The target is a POTRA domain of outer membrane protein assembly factor BamA from Neisseria meningitidis serogroup B: PTIGSLNITGAKMLQNDAIKKNLESFGLAQSQYFNQATLNQAVAGLKEEYLGRGKLNIQITPKVTKLARNRVDIDITIDEG

The starting antibody Fv, numbered sequentially along each chain, is: VH: EVQLVESGGGLVQPGGSLRLSCAASGFTVLNFAMHWVRQAPGKGLEWVGAIQAFNGNTNYADSVKGRFTISADTSKNTAYLQMNSLRAEDTAVYYCARAFGLGPRPYLTYWGQGTLVTVSS VL: DIQMTQSPSSLSASVGDRVTITCRASQVIDDDLAWYQQKPGKAPKLLIYAADNLESGVPSRFSGSGSGTDFTLTISSLQPEDFATYYCQQYDSLPFTFGQGTKVEIK

All structures and effects on binding described here are computational predictions, not measurements.

Scoring of heavy-chain G101N+Y110L places its predicted binding far below that of the starting design, the first running best. Heavy-chain G101 originally makes a backbone hydrogen bond to target E49, and Y110 grazes target G52. The mutant cannot be placed reliably on the target, so contacts do not explain the loss.

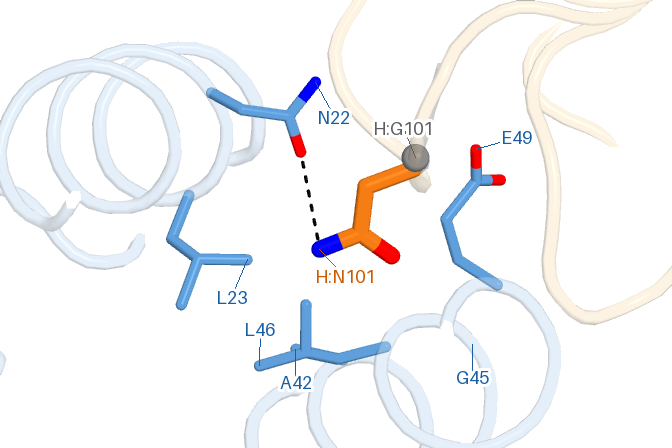
Heavy-chain G101N near target N22, G45 and E49, with the old side chain gray, the new one orange and target residues blue. Only one of the repeated predictions is pictured each time, with dashes for its possible hydrogen bonds; a bond that most other predictions lack is treated as absent in the text.

Heavy-chain G103M is likely detrimental to binding. The CDR-H3 glycine lies lightly against target N22, S25 and F26. Methionine packs against N22, but heavy-chain R105 loses its packing with target S25, suggesting that added bulk disturbs the loop.

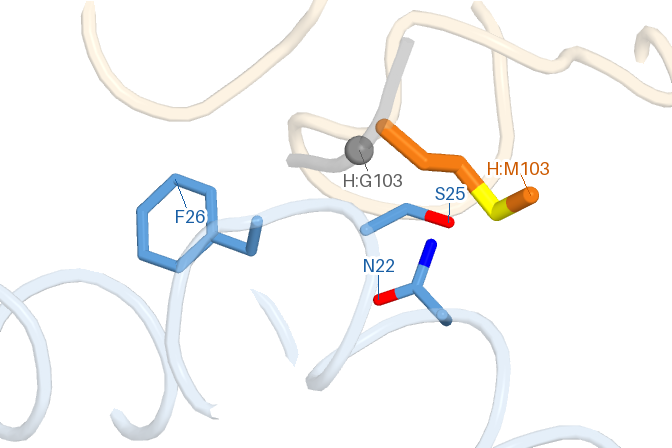
Heavy-chain G103M beside target N22, S25 and F26.

In the heavy-chain G103W+P104H mutant, the modelled interaction is weakened. Large rings replace the same glycine and a proline that rests on target S25. Crowding is plausible, but there is no dependable model of the complex to confirm it.

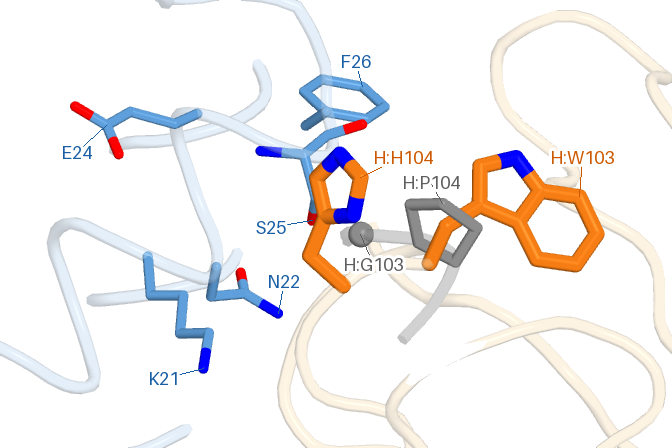
Heavy-chain G103W+P104H, laid onto the earlier design's pose, near target N22, S25 and F26.

Predicted binding by the heavy-chain L30I mutant resembles that of the running best. Leucine only brushes target Q41, whereas isoleucine hydrogen-bonds to it through the backbone, and heavy-chain Q52 gains packing against target F26. These contacts bring no clear advantage, and the substitution is not kept.

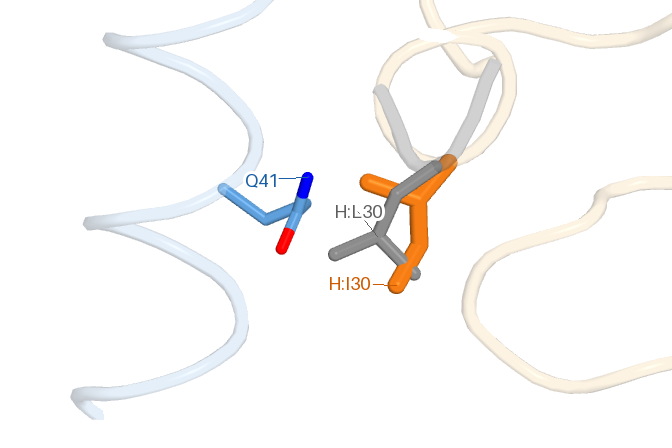
Heavy-chain L30I beside target Q41.

Scoring of heavy-chain F100W+G103T puts its expected binding below the running best. F100 packs against target L14, N22 and E49 and makes a backbone hydrogen bond to N22. Tryptophan reaches target I19 but gives up that bond and the E49 contact, while threonine settles against N22. Heavy-chain F32 and G101 also lose contacts with E49, so the larger pair may shift the loop.

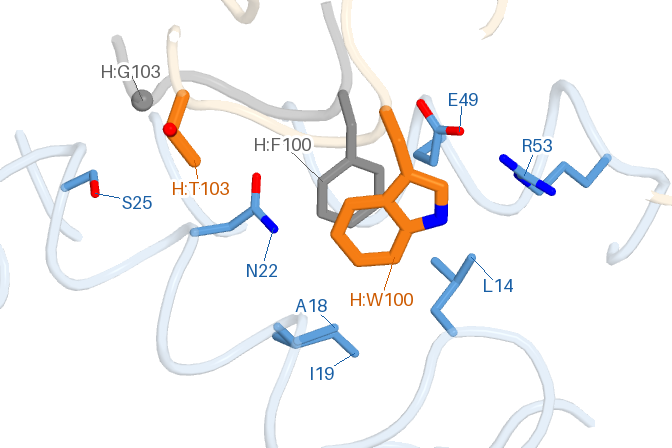
Heavy-chain F100W+G103T among target L14, I19, N22 and E49.

Light-chain Y49S+F96L is likely beneficial for binding and becomes the running best. Framework Y49 skims target Q15 and A18, whereas serine makes no lasting contact, and neither residue at light-chain position 96 engages the target steadily. Heavy-chain R105 loses its packing with target S25 but also its closeness to the positively charged target K21. Reduced repulsion may contribute, although neither substitution can be credited alone.

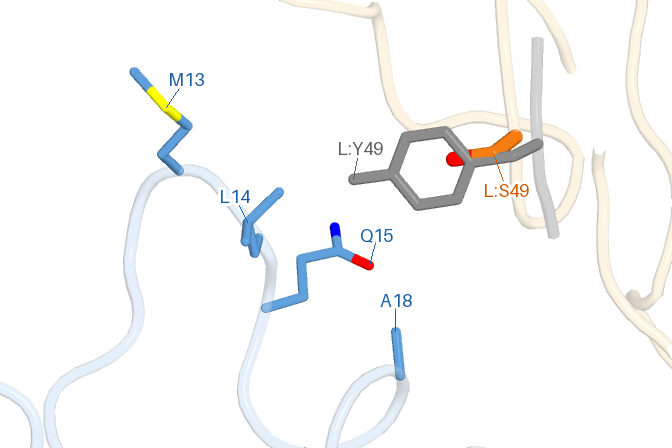
Light-chain Y49S near target Q15 and A18.

In the heavy-chain F54W+Y110T mutant, the predicted interaction is greatly weakened. Tryptophan retains the packing of F54 against target F26 and Q41, but threonine loses the hydrogen bond that Y110 now makes to the backbone of target G52. Hydrogen bonds from heavy-chain N31 to target E48 and from the heavy-chain L102 backbone to target N22 also disappear, apparently outweighing new packing elsewhere.

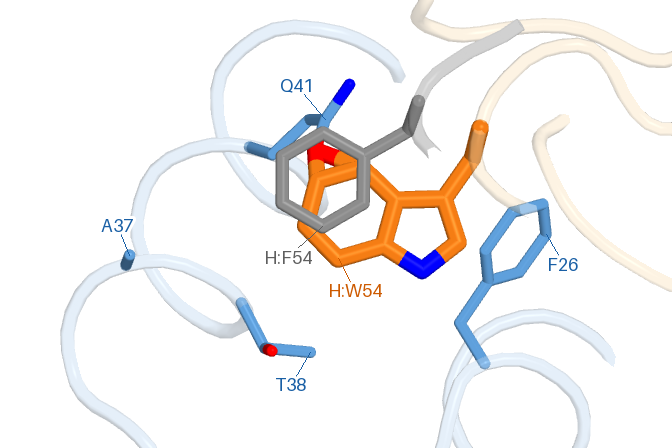
Heavy-chain F54W beside target F26, A37, T38 and Q41.

Computed binding by the heavy-chain L30V+R98N mutant trails the running best by a wide margin. Valine gains the backbone hydrogen bond to target Q41 seen with isoleucine. The shorter, neutral asparagine loses the R98 salt bridge to target E49, and the heavy-chain G101 backbone also releases E49. Since L30I is tolerated, the missing salt bridge is the likelier cause, though it is not tested alone.

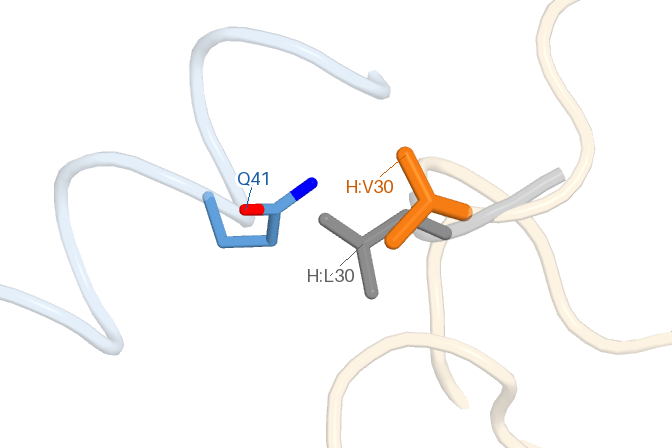
Heavy-chain L30V beside target Q41.

Scoring of heavy-chain L102P+P104E places its predicted binding above the running best, and both substitutions are carried forward. L102 packs against target F26, Q41 and A42, with a backbone hydrogen bond to target N22. Proline drops that bond and nestles against target L23 and F26. Glutamate trades the packing of P104 on target S25 for glancing contact with N22 and S25, and heavy-chain F54 gains target A37. Relocating the proline may shape CDR-H3 to fit this hydrophobic patch more closely.

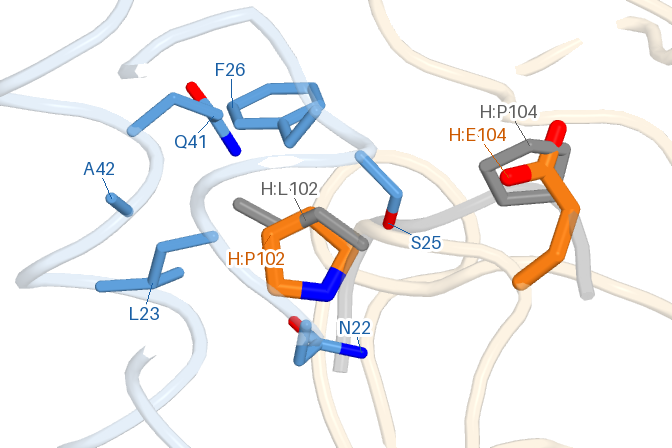
Heavy-chain L102P+P104E near target N22, L23, S25 and F26.

Heavy-chain F54M is expected to impair binding. The CDR-H2 phenylalanine spans target F26, A37 and Q41, whereas methionine retains only Q41, and heavy-chain N31 loses its packing with target A44. A flat aromatic ring seems to cover this surface better than a flexible chain.

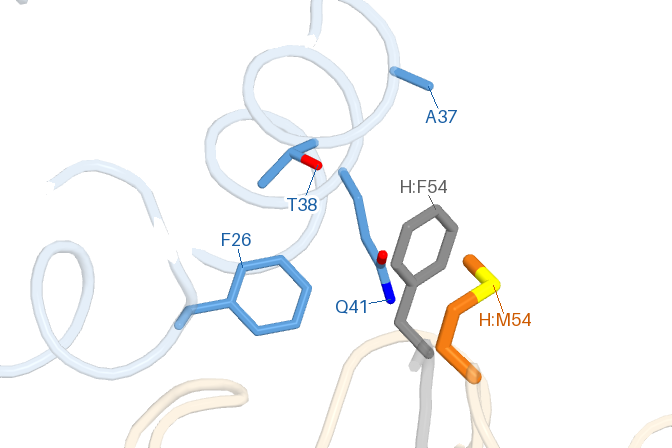
Heavy-chain F54M beside target F26, A37 and Q41.

In the heavy-chain G101R+R105F mutant, the modelled interaction is much weaker. In the running best, G101 makes only slight contact with target N22, to which the R105 backbone hydrogen-bonds. The mutant's placement is too uncertain to interpret, although the similar result with G101N+Y110L suggests there is little room at position 101.

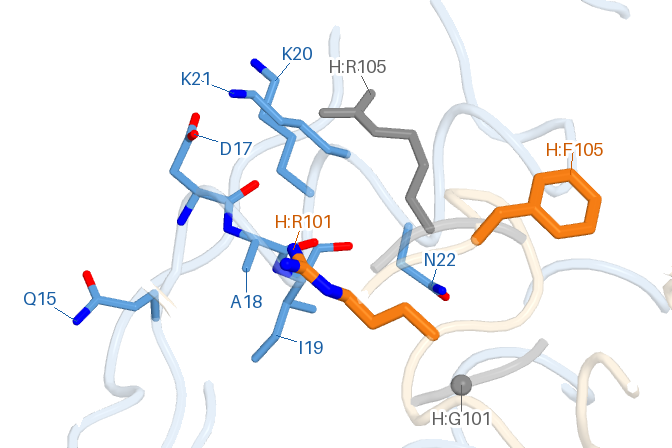
Heavy-chain G101R+R105F, laid onto the earlier design's pose, near target A18, K21 and N22.

Predicted binding by the heavy-chain N31T+Y107D mutant falls far behind the running best. N31 hydrogen-bonds to target Q41 and E48 and packs against A44 and G45 on the same helix. Threonine keeps only Q41 and G45, while aspartate loses the faint contacts of Y107 with target L14 and R53. Losing either the bridging amide or the aromatic ring could account for the drop.

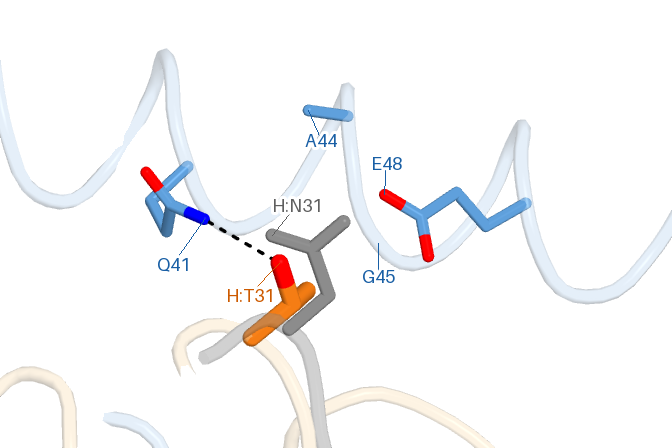
Heavy-chain N31T facing target Q41, A44, G45 and E48.

Scoring of heavy-chain F54P+R105D ranks its expected binding below the running best. Proline holds target F26 but not A37 or Q41. Aspartate hydrogen-bonds to and packs against target N22, which R105 engages through its backbone, and heavy-chain F100 loses target I19. The reduced coverage at position 54 echoes F54M and may again contribute.

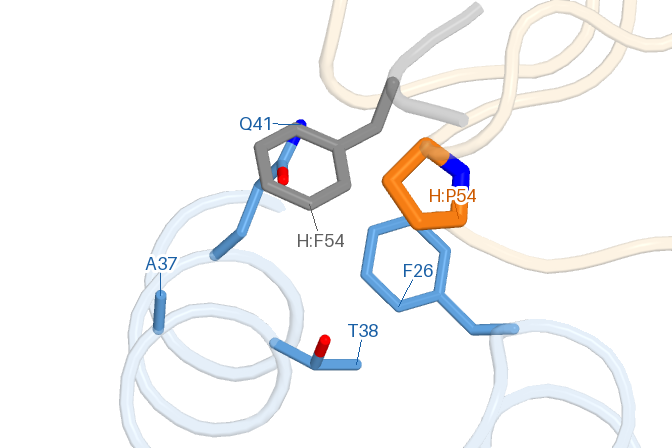
Heavy-chain F54P beside target F26, A37 and Q41.

Heavy-chain F54L + light-chain D32L is likely very detrimental to binding. At heavy-chain position 54, leucine keeps only target Q41. In the light chain, leucine cannot replace the D32 salt bridge to target K21. The heavy-chain G103 backbone also loses a hydrogen bond to target N22, so several losses may add up.

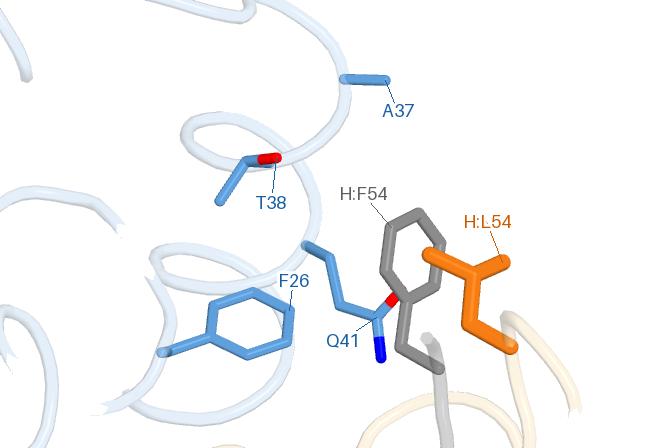
Heavy-chain F54L beside target F26, A37 and Q41.

In the heavy-chain P106A mutant, the predicted interaction is strengthened, making it the running best. Both proline and alanine scarcely reach target N22, so the effect appears indirect. Heavy-chain R105 gains packing and a backbone hydrogen bond with target S25, and light-chain D92 forms a salt bridge with target K21, although heavy-chain F100 loses its backbone bond to N22. Removing the proline's constraint may let the loop settle more favorably.

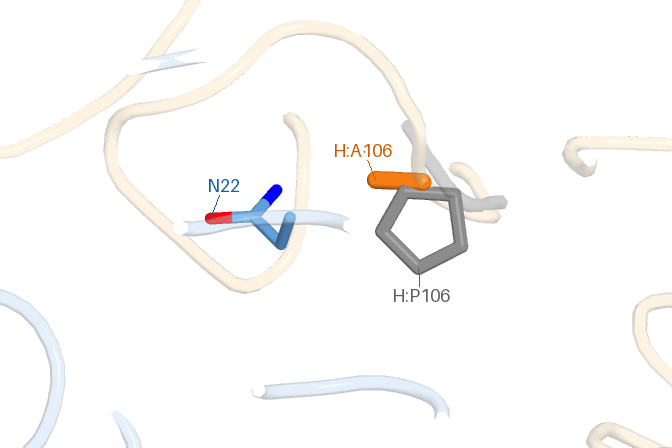
Heavy-chain P106A beside target N22.

Computed binding by the heavy-chain T28Y + light-chain D32R mutant trails that of the running best. Tyrosine preserves the backbone hydrogen bond from T28 to target E48. Arginine still packs against target K21 but replaces a salt bridge with a like-charge pairing. Light-chain D30 also loses its bridge to K21, and the charge of heavy-chain R105 now lies close to that lysine, pointing to electrostatic repulsion.

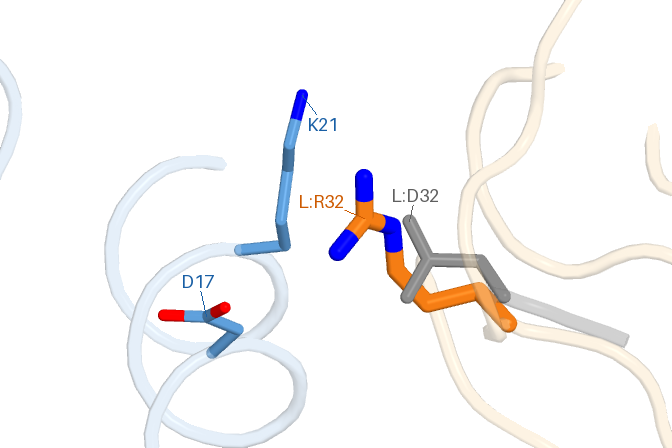
Light-chain D32R near target D17 and K21.

The best design overall carries heavy-chain L102P+P104E+P106A and light-chain Y49S+F96L, and is predicted to bind far better than the start: VH: EVQLVESGGGLVQPGGSLRLSCAASGFTVLNFAMHWVRQAPGKGLEWVGAIQAFNGNTNYADSVKGRFTISADTSKNTAYLQMNSLRAEDTAVYYCARAFGPGERAYLTYWGQGTLVTVSS VL: DIQMTQSPSSLSASVGDRVTITCRASQVIDDDLAWYQQKPGKAPKLLISAADNLESGVPSRFSGSGSGTDFTLTISSLQPEDFATYYCQQYDSLPLTFGQGTKVEIK

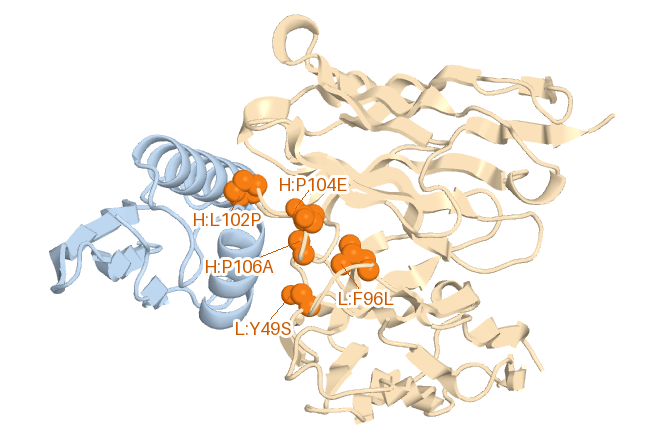
The final complex, with the target pale blue, the binder pale orange and side chains that differ from the start as orange spheres.

The predictions favor a binder that complements the target's charges: acidic light-chain D30, D32 and D92 around target K21, heavy-chain R98 opposite target E49, and light-chain E55 opposite target R53. Nonpolar packing comes from heavy-chain F54 on target F26, A37 and Q41, heavy-chain F100 on target A18, I19, N22 and E49, and heavy-chain P102 on target L23 and F26. The amide of heavy-chain N31 links target Q41 and E48, while the CDR-H3 backbone hydrogen-bonds to target N22 and S25, with alanine preferred to proline at heavy-chain position 106.

The predictions disfavor methionine in place of heavy-chain F54 or G103. On the less direct evidence of paired substitutions, they also argue against other replacements at those sites, enlarging heavy-chain F100 or G101, shortening heavy-chain N31, R98, Y107 or Y110, and removing or reversing the negative charge beside target K21.